User: The target is a DUF1871 domain-containing protein from Planomicrobium, possibly a single domain of it: MVNEEMNKQAGIIMEEWDPLALGGGMYSNPIIDVIEQLQLLDDPSGLAKQIQSIYQISFGIWIPLEKCVAVSYKLLALKFEAKNII

The starting binder is an antibody Fv: VH: QVQLVQSGGEVKKPGASVKVSCKASGYTSTDSVTSWVRQAPGQGLEWMGWIVPKIGLTKYAQKVQGRVSMTIDTHTSTANMELRSLRSDDTAVYYCAKLFRLPTSSGSRYYKEVWGQGTTVTVSS VL: DVVMTQSPLSLPVTLGQPASISCRSSQSLPEYITRFSLSWFQQRPGQSPRRLIYKISNRDSGVPDRFSGSGSGTDFTLKISRVEAEDVGVYYCMQTYDGTLTFGGGTKVEIK

Structure prediction before any mutation:
């Protein structure tokens, strides 16, 4: 399915993002939540605010919104490619 | 290369506390996670927790939650694990380890997995 | 809590023959989380543990290619294609989920 491949690639992006320099396997629940939001949102600014909120809830740490925007664009580029929208 | 050298073995009575130290040498990264794993005699490996020194984030295994404290002194590159209210089933070899690869900003540097030599803690009356 | 169940508990193997060790997780995770979650460790007699495999199937640095890992969902396997004398020891799977590390009970490999 298209969504399965998108989720796989999004998972790779989010594991490699590693905004707190913790290493692999440390972000399981935040990543699940981000991928759920990616299903619902097409707006980079909206997705970025959700990512920031998700990580604040999980770690008590404000990731700079600019970093959240940058990764949101990567996720949304993946989402549009997976939909094969031409 | 990177080595983790642990403090010597200890014999303790039930109800006491023990502090095991773990000194890293051969590298200078202060943001790597230090994990603690123990192994009771004839038993398997049991994770106890980890600490991230840069941000002070810790996570402890539920079985030892409330009895364990993990700290790190970044000036001496020494991690410490304290286990309080010792019981006889805390008798084990205690290992510190670096188990998580750290990506670098350049993508060229990585951290190889490494274990300390182990510290035997015996809890007996 | 997550339980990692290994089988067999004891595995006597003839030198040069293959060995296969199974690990089952009590927790079902999304595939995109599972793929990062599983590692295999070796502990030789009297030594500290050593990681062999991470991310289900990636060999760690310096690990011989006779070791391979596979699996998906809740079922994972470590294979040794040709057992050598230095492979004697106890093997553990470990699943990482949200920073919690859970080891399997271990499989003792010995030469018969």
């Amino acid at each position: 399915m298209v969504n399965e491949e998108m989720n796989k690639q999004a998972g790779i992006i989010m594991e490699e993002w590693d905004p707190l320099a913790l290493g692999g396997g440390m972000y399981s629940n935040p990543i699940i939540d981000v991928i759920e939001q990616l299903q619902l949102l097409d707006d980079p600014s909206g997705l970025a605010k959700q990512i920031q909120s998700i990580y604040q809830i999980s770690f008590g740490i404000w990731i700079p919104l600019e970093k959240c925007v940058a990764v949101s664009y990567k996720l949304l580029a993946l989402k549009f490619e997976a939909k094969n929208i031409i | 290369q990177v080595q983790l050298v642990q403090s010597g073995g200890e014999v303790k009575k039930p109800g006491a506390s023990v502090k095991v130290s773990c000194k890293a040498s051969g590298y200078t990264s202060t943001d790597s996670v230090t994990s603690w794993v123990r192994q009771a005699p004839g038993q398997g490996l049991e994770w106890m927790g980890w600490i991230v020194p840069k941000i002070g984030l810790t996570k402890y295994a539920q079985k030892v939650q409330g009895r364990v404290s993990m700290t790190i002194d970044t000036h001496t590159s020494t991690a410490n694990m304290e286990l309080r209210s010792l019981r006889s089933d805390d008798t084990a070899v205690y290992y510190c380890a670096k188990l998580f690869r750290l990506p670098t900003s350049s993508g060229s540097r990585y951290y190889k997995e490494v274990w300390g030599q182990g510290t035997t803690v015996t809890v007996s009356s | 809590d997550v339980v990692m169940t290994q089988s067999p508990l004891s595995l006597p193997v003839t030198l040069g023959q293959p060995a296969s060790i199974s690990c089952r997780s009590s927790q079902s995770l999304p595939e995109y989380i599972t793929r990062f979650s599983l590692s295999w460790f070796q502990q030789r007699p009297g030594q500290s543990p050593r990681r062999l495999i991470y991310k289900i199937s990636n060999r760690d640095s310096g690990v011989p290619d006779r070791f391979s890992g596979s699996g998906s969902g809740t079922d994972f396997t470590l294979k040794i294609s040709r057992v050598e004398a230095e492979d004697v020891g106890v093997y553990y799977c470990m699943q990482t989920y949200d920073g919690t590390l859970t080891f399997g009970g271990g499989t003792k490999v010995e030469i018969k």

Where do they meet?

Reply: All structures and binding outcomes here are computer predictions, not measurements. Numbering is sequential along each chain; binder residues are marked VH or VL, and unmarked residues are the target's.

The site is a target loop, roughly Asp18 to Met26, with its flanking helices. VH Trp50, Val52 and Leu57 rest on Met26, Leu22 and Phe59, respectively. CDR-L1 covers a helical patch that includes Ile12, Ile31, Ile32 and Ile35, while CDR-L3 meets Gly25, Ser28 and Asn29. Each candidate is compared with the incumbent, the best design so far.

User: What does VH R101W/S105R do?

Reply: Predicted affinity increases, and this candidate becomes the incumbent. In CDR-H3, VH Arg101 has no stable contact, whereas tryptophan lies against Gly24, where the absence of a side chain leaves room for a flat ring. VH position 105 makes no lasting contact either way. The ring is a plausible cause, but neither substitution is tested alone.

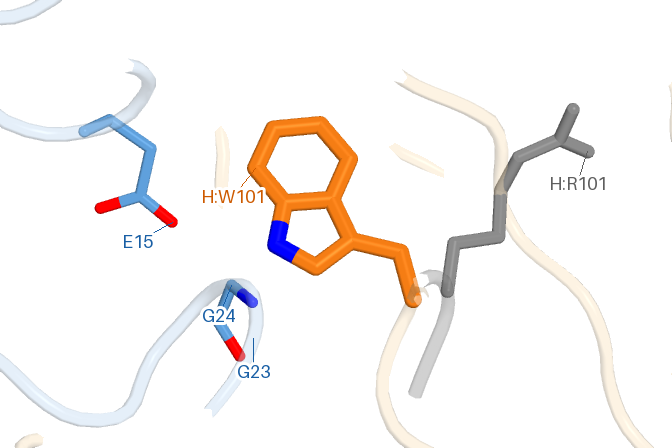
VH R101W near Glu15, Gly23 and Gly24, with the old side chain gray, the new one orange and target residues blue. Only one of the repeated predictions is pictured each time, with dashes for its possible hydrogen bonds; a bond that most other predictions lack is treated as absent in the text.

User: And VH W101Q with VL D98L?

Reply: Predicted affinity decreases sharply, with no reliable pose. Besides the ring on Gly24, this removes VL Asp98, which hydrogen-bonds to Gly25, Ser28 and Asn29 through its backbone and side chain. Leucine's side chain cannot form such bonds, a likely cost, though both substitutions may contribute.

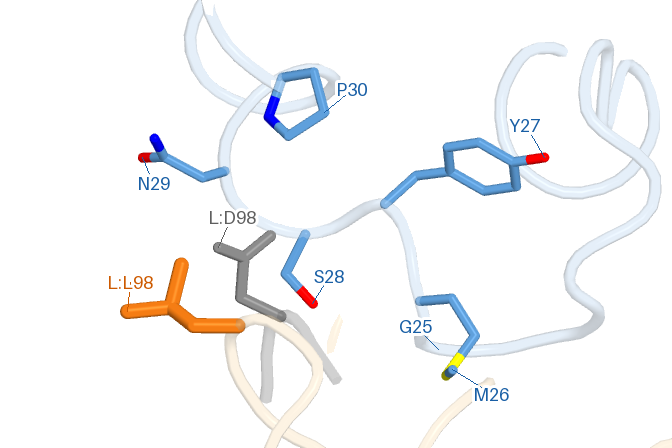
VL D98L beside the target stretch from Gly25 to Pro30.

User: How about VH R109K with VL Y32K?

Reply: There is a large decrease in predicted affinity, and the binder cannot be placed confidently. VH Arg109 has no consistent contact in the incumbent, but VL Tyr32 lies across Asn7, Ile31, Ile32 and Ile35. Trading that ring for a charge beside nonpolar side chains is the likelier problem.

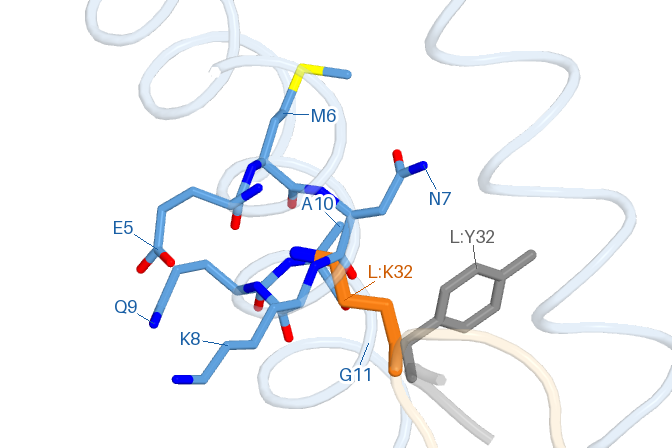
VL Y32K, overlaid on the incumbent's pose, near Asn7, Lys8 and Gly11.

User: What about VH W101N with VL Y32N?

Reply: Predicted affinity decreases steeply, leaving no trustworthy pose. Small polar amides replace the rings that cover Gly24 and the isoleucine patch. Lost packing is a reasonable explanation, but it cannot be divided between the two positions.

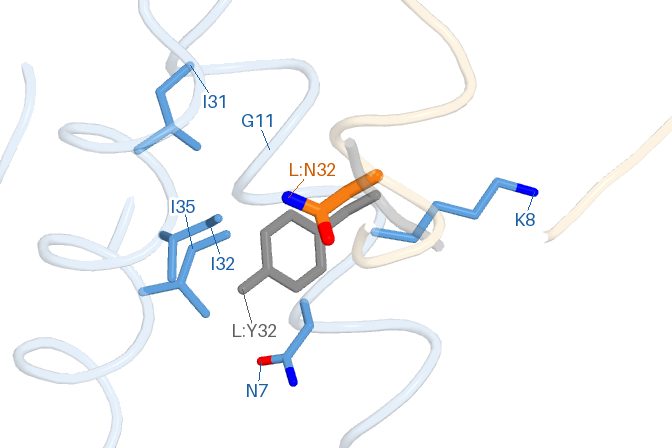
VL Y32N with Asn7, Ile31, Ile32 and Ile35.

User: What happens with VH R109Y and VL R35N?

Reply: Predicted affinity decreases. VL Arg35 packs against Lys8 despite their like charges, and asparagine only grazes it, so any relief from repulsion may come at the cost of packing. Neither residue at VH position 109 holds a stable contact, and the cause remains uncertain.

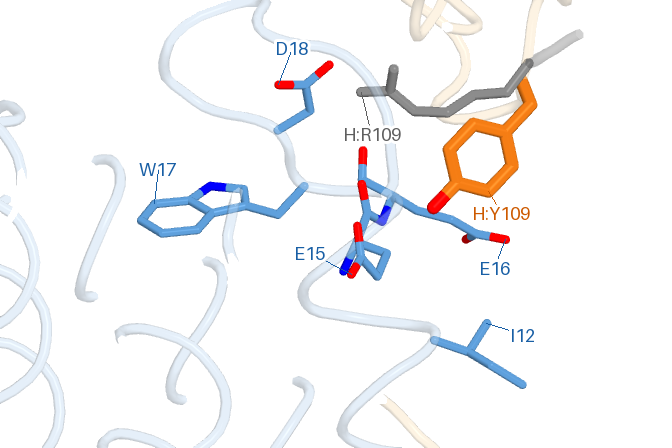
VH R109Y near Glu15, Glu16 and Asp18.

User: And VH P103N with VL Y32V/I33F?

Reply: This candidate decreases predicted affinity. VL Val32 touches Lys8 and Gly11 instead of tyrosine's Asn7 and isoleucines, while VL Phe33 keeps its predecessor's partners, Ser28, Ile31 and Ile32. VH position 103 loses a marginal contact with Asp18, and VL Pro30 and Phe36 slip off Ile32 and Gly11, respectively. Valine may be too short to cover the patch.

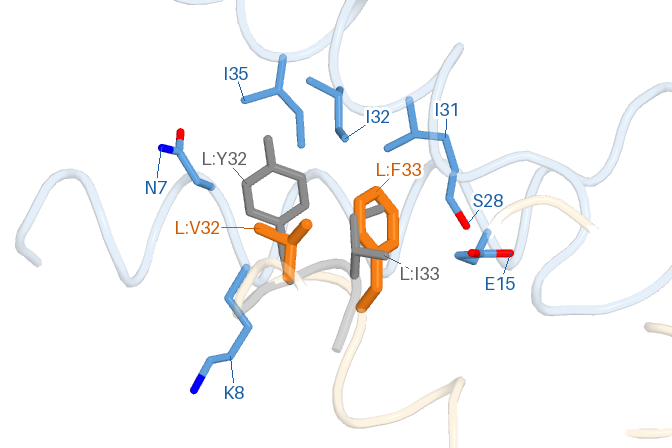
VL Y32V/I33F with Asn7, Lys8, Ser28, Ile31 and Ile32.

User: What does VH V52S/W101R give?

Reply: Predicted affinity is essentially unchanged, so the incumbent stays. VH Ser52 hardly reaches Leu22, VH Arg101 gives up Gly24, and VH Phe100 leaves Met26. Meanwhile VH Ile55 gains Leu20, and VH Tyr111 hydrogen-bonds to Asp18 and rests on Gly23. These gains may offset the losses, so VH Trp101 appears dispensable here.

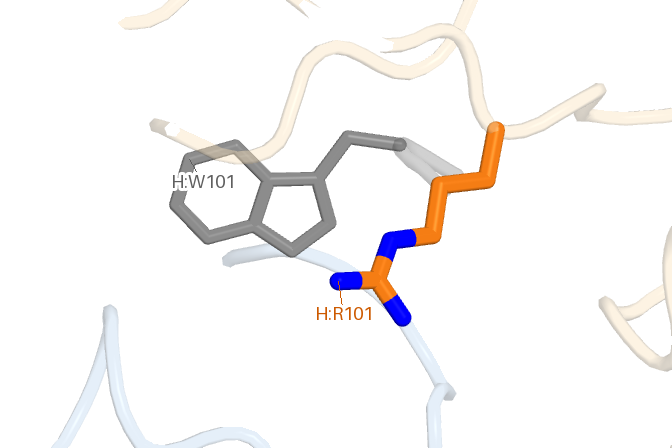
VH W101R, with the incumbent overlaid on the new pose and no target residue close enough to draw.

User: How does VL I33F/Y97L/D98I fare?

Reply: Predicted affinity decreases greatly, and no dependable pose emerges. VL Tyr97 and Asp98 both hydrogen-bond to Asn29 in the incumbent, and their replacements have purely nonpolar side chains. That probably suits this polar spot poorly, though the bulkier VL Phe33 could also matter.

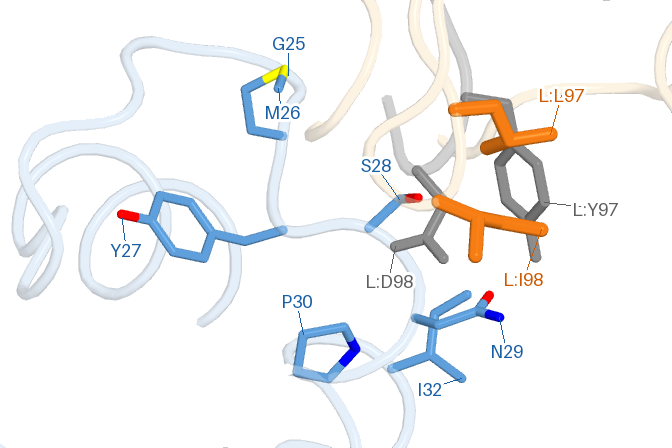
VL Y97L/D98I near Gly25, Ser28, Asn29 and Ile32.

User: What about VL Y97W alone?

Reply: It brings a large decrease in predicted affinity. Tyrosine packs on Ser28 and hydrogen-bonds to Asn29; tryptophan sits on Ile32 instead, and the pose shifts. VL Asp98 loses its bond to the Asn29 backbone, and VL Gly99 its backbone bond to Gly25. The larger ring seems to unseat CDR-L3.

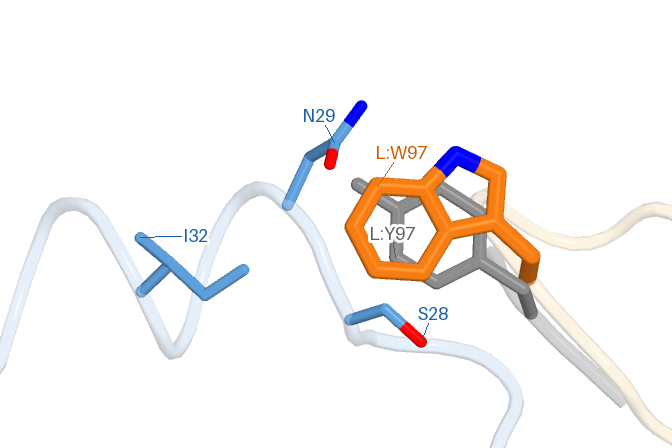
VL Y97W with Ser28, Asn29 and Ile32.

User: And VH F100T with VL F36L/Y97W?

Reply: Predicted affinity decreases, though less than with VL Y97W alone. VH Thr100 leaves Met26, and VL Leu36 keeps Glu15 but drops Gly11 and Ile12. VL Trp97 touches Ser28, Asn29 and Ile32, yet the pose shifts and CDR-L3 again loses hydrogen bonds. New bonds from VH Arg109 and Tyr111 to Asp18 may cushion the loss.

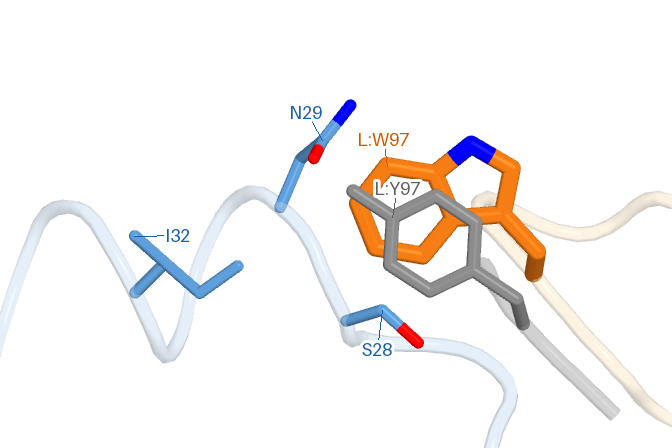
VL Y97W in this combination, beside Ser28, Asn29 and Ile32.

User: What does VH P103E do?

Reply: Predicted affinity increases, making this the incumbent. Proline brushes Asp18, and glutamate brushes Glu16, so the contacts do not explain the gain. Removing proline may let CDR-H3 settle differently, but that is conjecture.

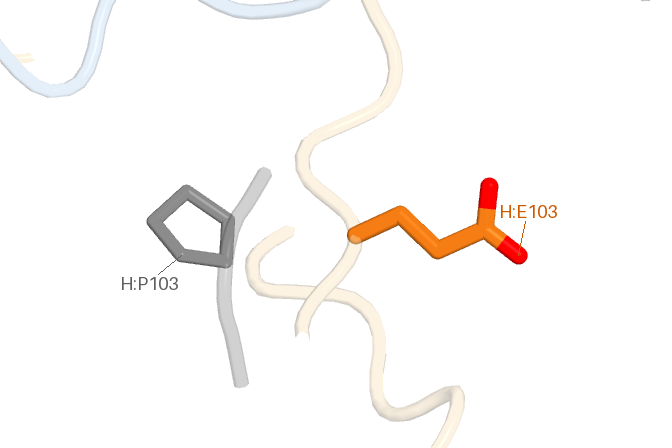
VH P103E, with the previous incumbent overlaid on the new pose and no target residue close enough to draw.

User: How about VH W50F with VL G99L?

Reply: The result is a decrease in predicted affinity. VH Phe50 stays on Met26. VL Leu99 reaches Met26 and Phe59, and VL Tyr97 adds packing on Asn29, but glycine's backbone bond to Gly25 disappears. VL Asp98 also loses backbone bonds to Gly25 and Ser28, and VH Leu57 leaves Phe59. The added bulk may prevent the backbones from approaching closely.

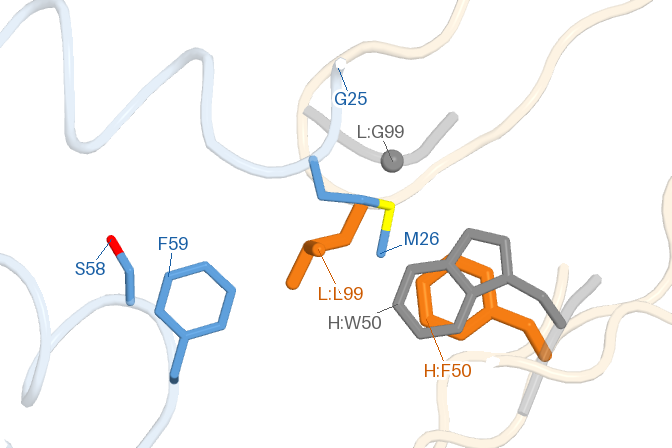
VL G99L and VH W50F with Gly25, Met26, Ser58 and Phe59.

User: And VH V33R with VL I33L?

Reply: Predicted affinity increases, and both substitutions join the incumbent. In CDR-H1, VH Val33 simply packs on Leu22, whereas arginine hydrogen-bonds to that residue's backbone and lies along Met26. VL Leu33 keeps isoleucine's partners.

VH Ser32 now bonds to the Ala21 backbone, and VH Arg109 gains a salt bridge and a hydrogen bond with Asp18. VH Phe100 leaves Met26, and VL Arg35 no longer sits near Lys8. A better polar fit to the loop probably helps, although neither substitution is isolated.

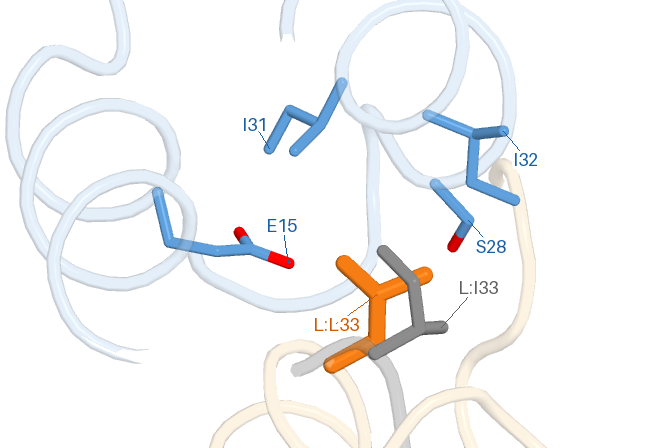
VL I33L with Glu15, Ser28, Ile31 and Ile32.

User: What comes of VL P30L/L33G/R35Q?

Reply: Predicted affinity decreases heavily, without a credible pose. In the incumbent, VL Pro30 touches Ile32, VL Leu33 covers Ser28, Ile31 and Ile32, and VL Arg35 has no stable partner. Glycine removes nonpolar packing and, together with the loss of proline, may loosen CDR-L1.

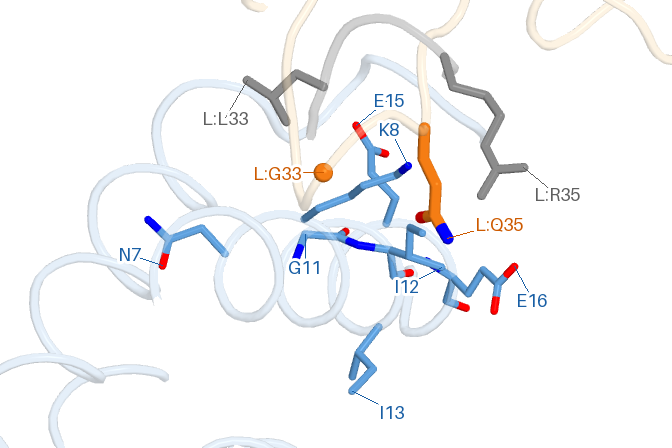
VL L33G/R35Q, overlaid on the incumbent's pose, near Lys8, Ile12 and Glu15.

User: What about VH R33M/I55G?

Reply: A large decrease in predicted affinity follows. VH Met33 still packs on Met26 but lacks arginine's bond to the Leu22 backbone. VH Gly55 gives up isoleucine's packing on Leu20 and scarcely touches Ile61. VH Ser32 and Arg109 also lose their backbone partners, Ala21 and Asp18, suggesting that the pair weakens the hold on the whole loop.

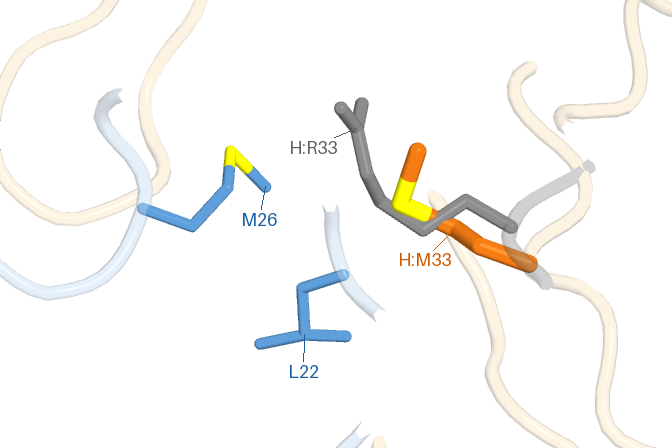
VH R33M with Leu22 and Met26.

User: How does VL L38Y/T96V/D98N fare?

Reply: Predicted affinity increases, so this becomes the incumbent. VL Asn98 retains aspartate's bonds to Gly25, Ser28 and the Asn29 backbone, though not to the Asn29 side chain. VL Val96 packs on Gly25 as threonine does, and VL position 38 has no stable contact either way. VL Tyr97 loses its bond to Asn29, and VL Tyr32 leaves Lys8. The contacts do not account for the gain, though a neutral amide may be easier to bury than a charge.

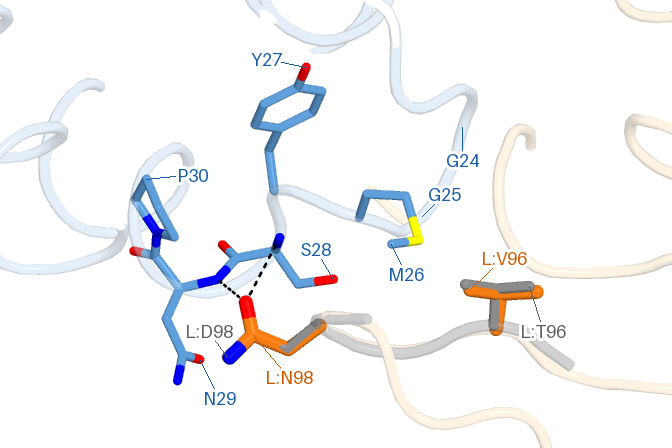
VL T96V/D98N beside the target stretch from Gly24 to Pro30.

User: And VH D31Y?

Reply: Predicted affinity stays about level, and the incumbent remains. Neither aspartate nor tyrosine engages the target consistently from this CDR-H1 position.

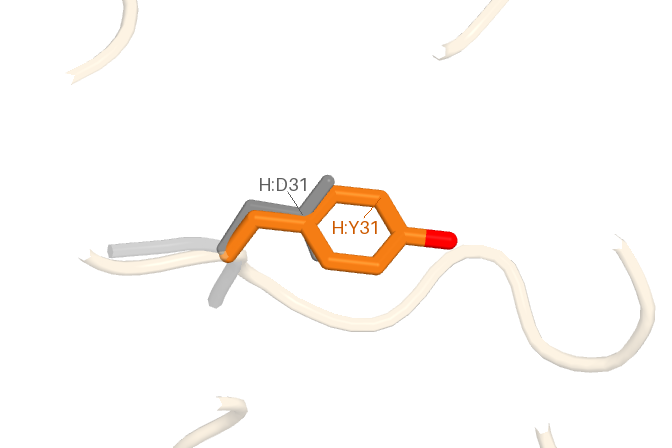
VH D31Y, with no target residue close enough to draw.

User: Which design is best overall?

Reply: The one carrying VH V33R/R101W/P103E/S105R and VL I33L/L38Y/T96V/D98N. Its modelled interface is confident, and its predicted affinity is far above the starting design's.

Its sequences are: VH: QVQLVQSGGEVKKPGASVKVSCKASGYTSTDSRTSWVRQAPGQGLEWMGWIVPKIGLTKYAQKVQGRVSMTIDTHTSTANMELRSLRSDDTAVYYCAKLFWLETRSGSRYYKEVWGQGTTVTVSS VL: DVVMTQSPLSLPVTLGQPASISCRSSQSLPEYLTRFSYSWFQQRPGQSPRRLIYKISNRDSGVPDRFSGSGSGTDFTLKISRVEAEDVGVYYCMQVYNGTLTFGGGTKVEIK

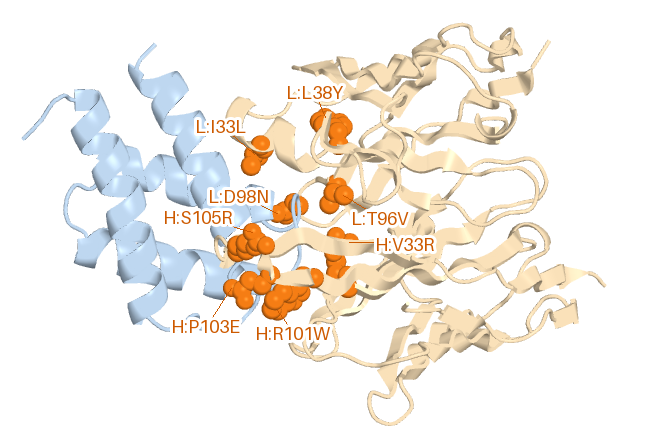
The final complex, with the target pale blue, the binder pale orange and side chains that differ from the start as orange spheres.

User: What does this target want from a binder?

Reply: The predictions favor nonpolar cover on the helices and hydrogen bonds along the loop, though most evidence comes from combined substitutions. Around Ile31, Ile32 and Ile35, they favor a large ring at VL Tyr32 and an aliphatic side chain at VL position 33, supported by VL Pro30, with VL Phe36 on Ile12 and Glu15. Along Gly25, Ser28 and Asn29, they favor VL Tyr97, a small polar residue such as VL Asn98, and VL Gly99 for close backbone pairing.

From Asp18 to Gly23, the preference is for hydrogen-bond donors: VH Ser32, Arg33, Arg109 and Tyr111. Beside them, VH Trp50, Val52, Ile55 and Leu57 pack on Met26, Leu22, Leu20, Ile61 and Phe59. VH Trp101 ends up on Ala21 but seems less critical.

The clearest thing to avoid is tryptophan at VL position 97, which lowers predicted affinity on its own. The predictions also disfavor combinations that put small or charged residues at VL position 32, glycine at VL position 33 or VH position 55, or nonpolar bulk at VL positions 98 and 99.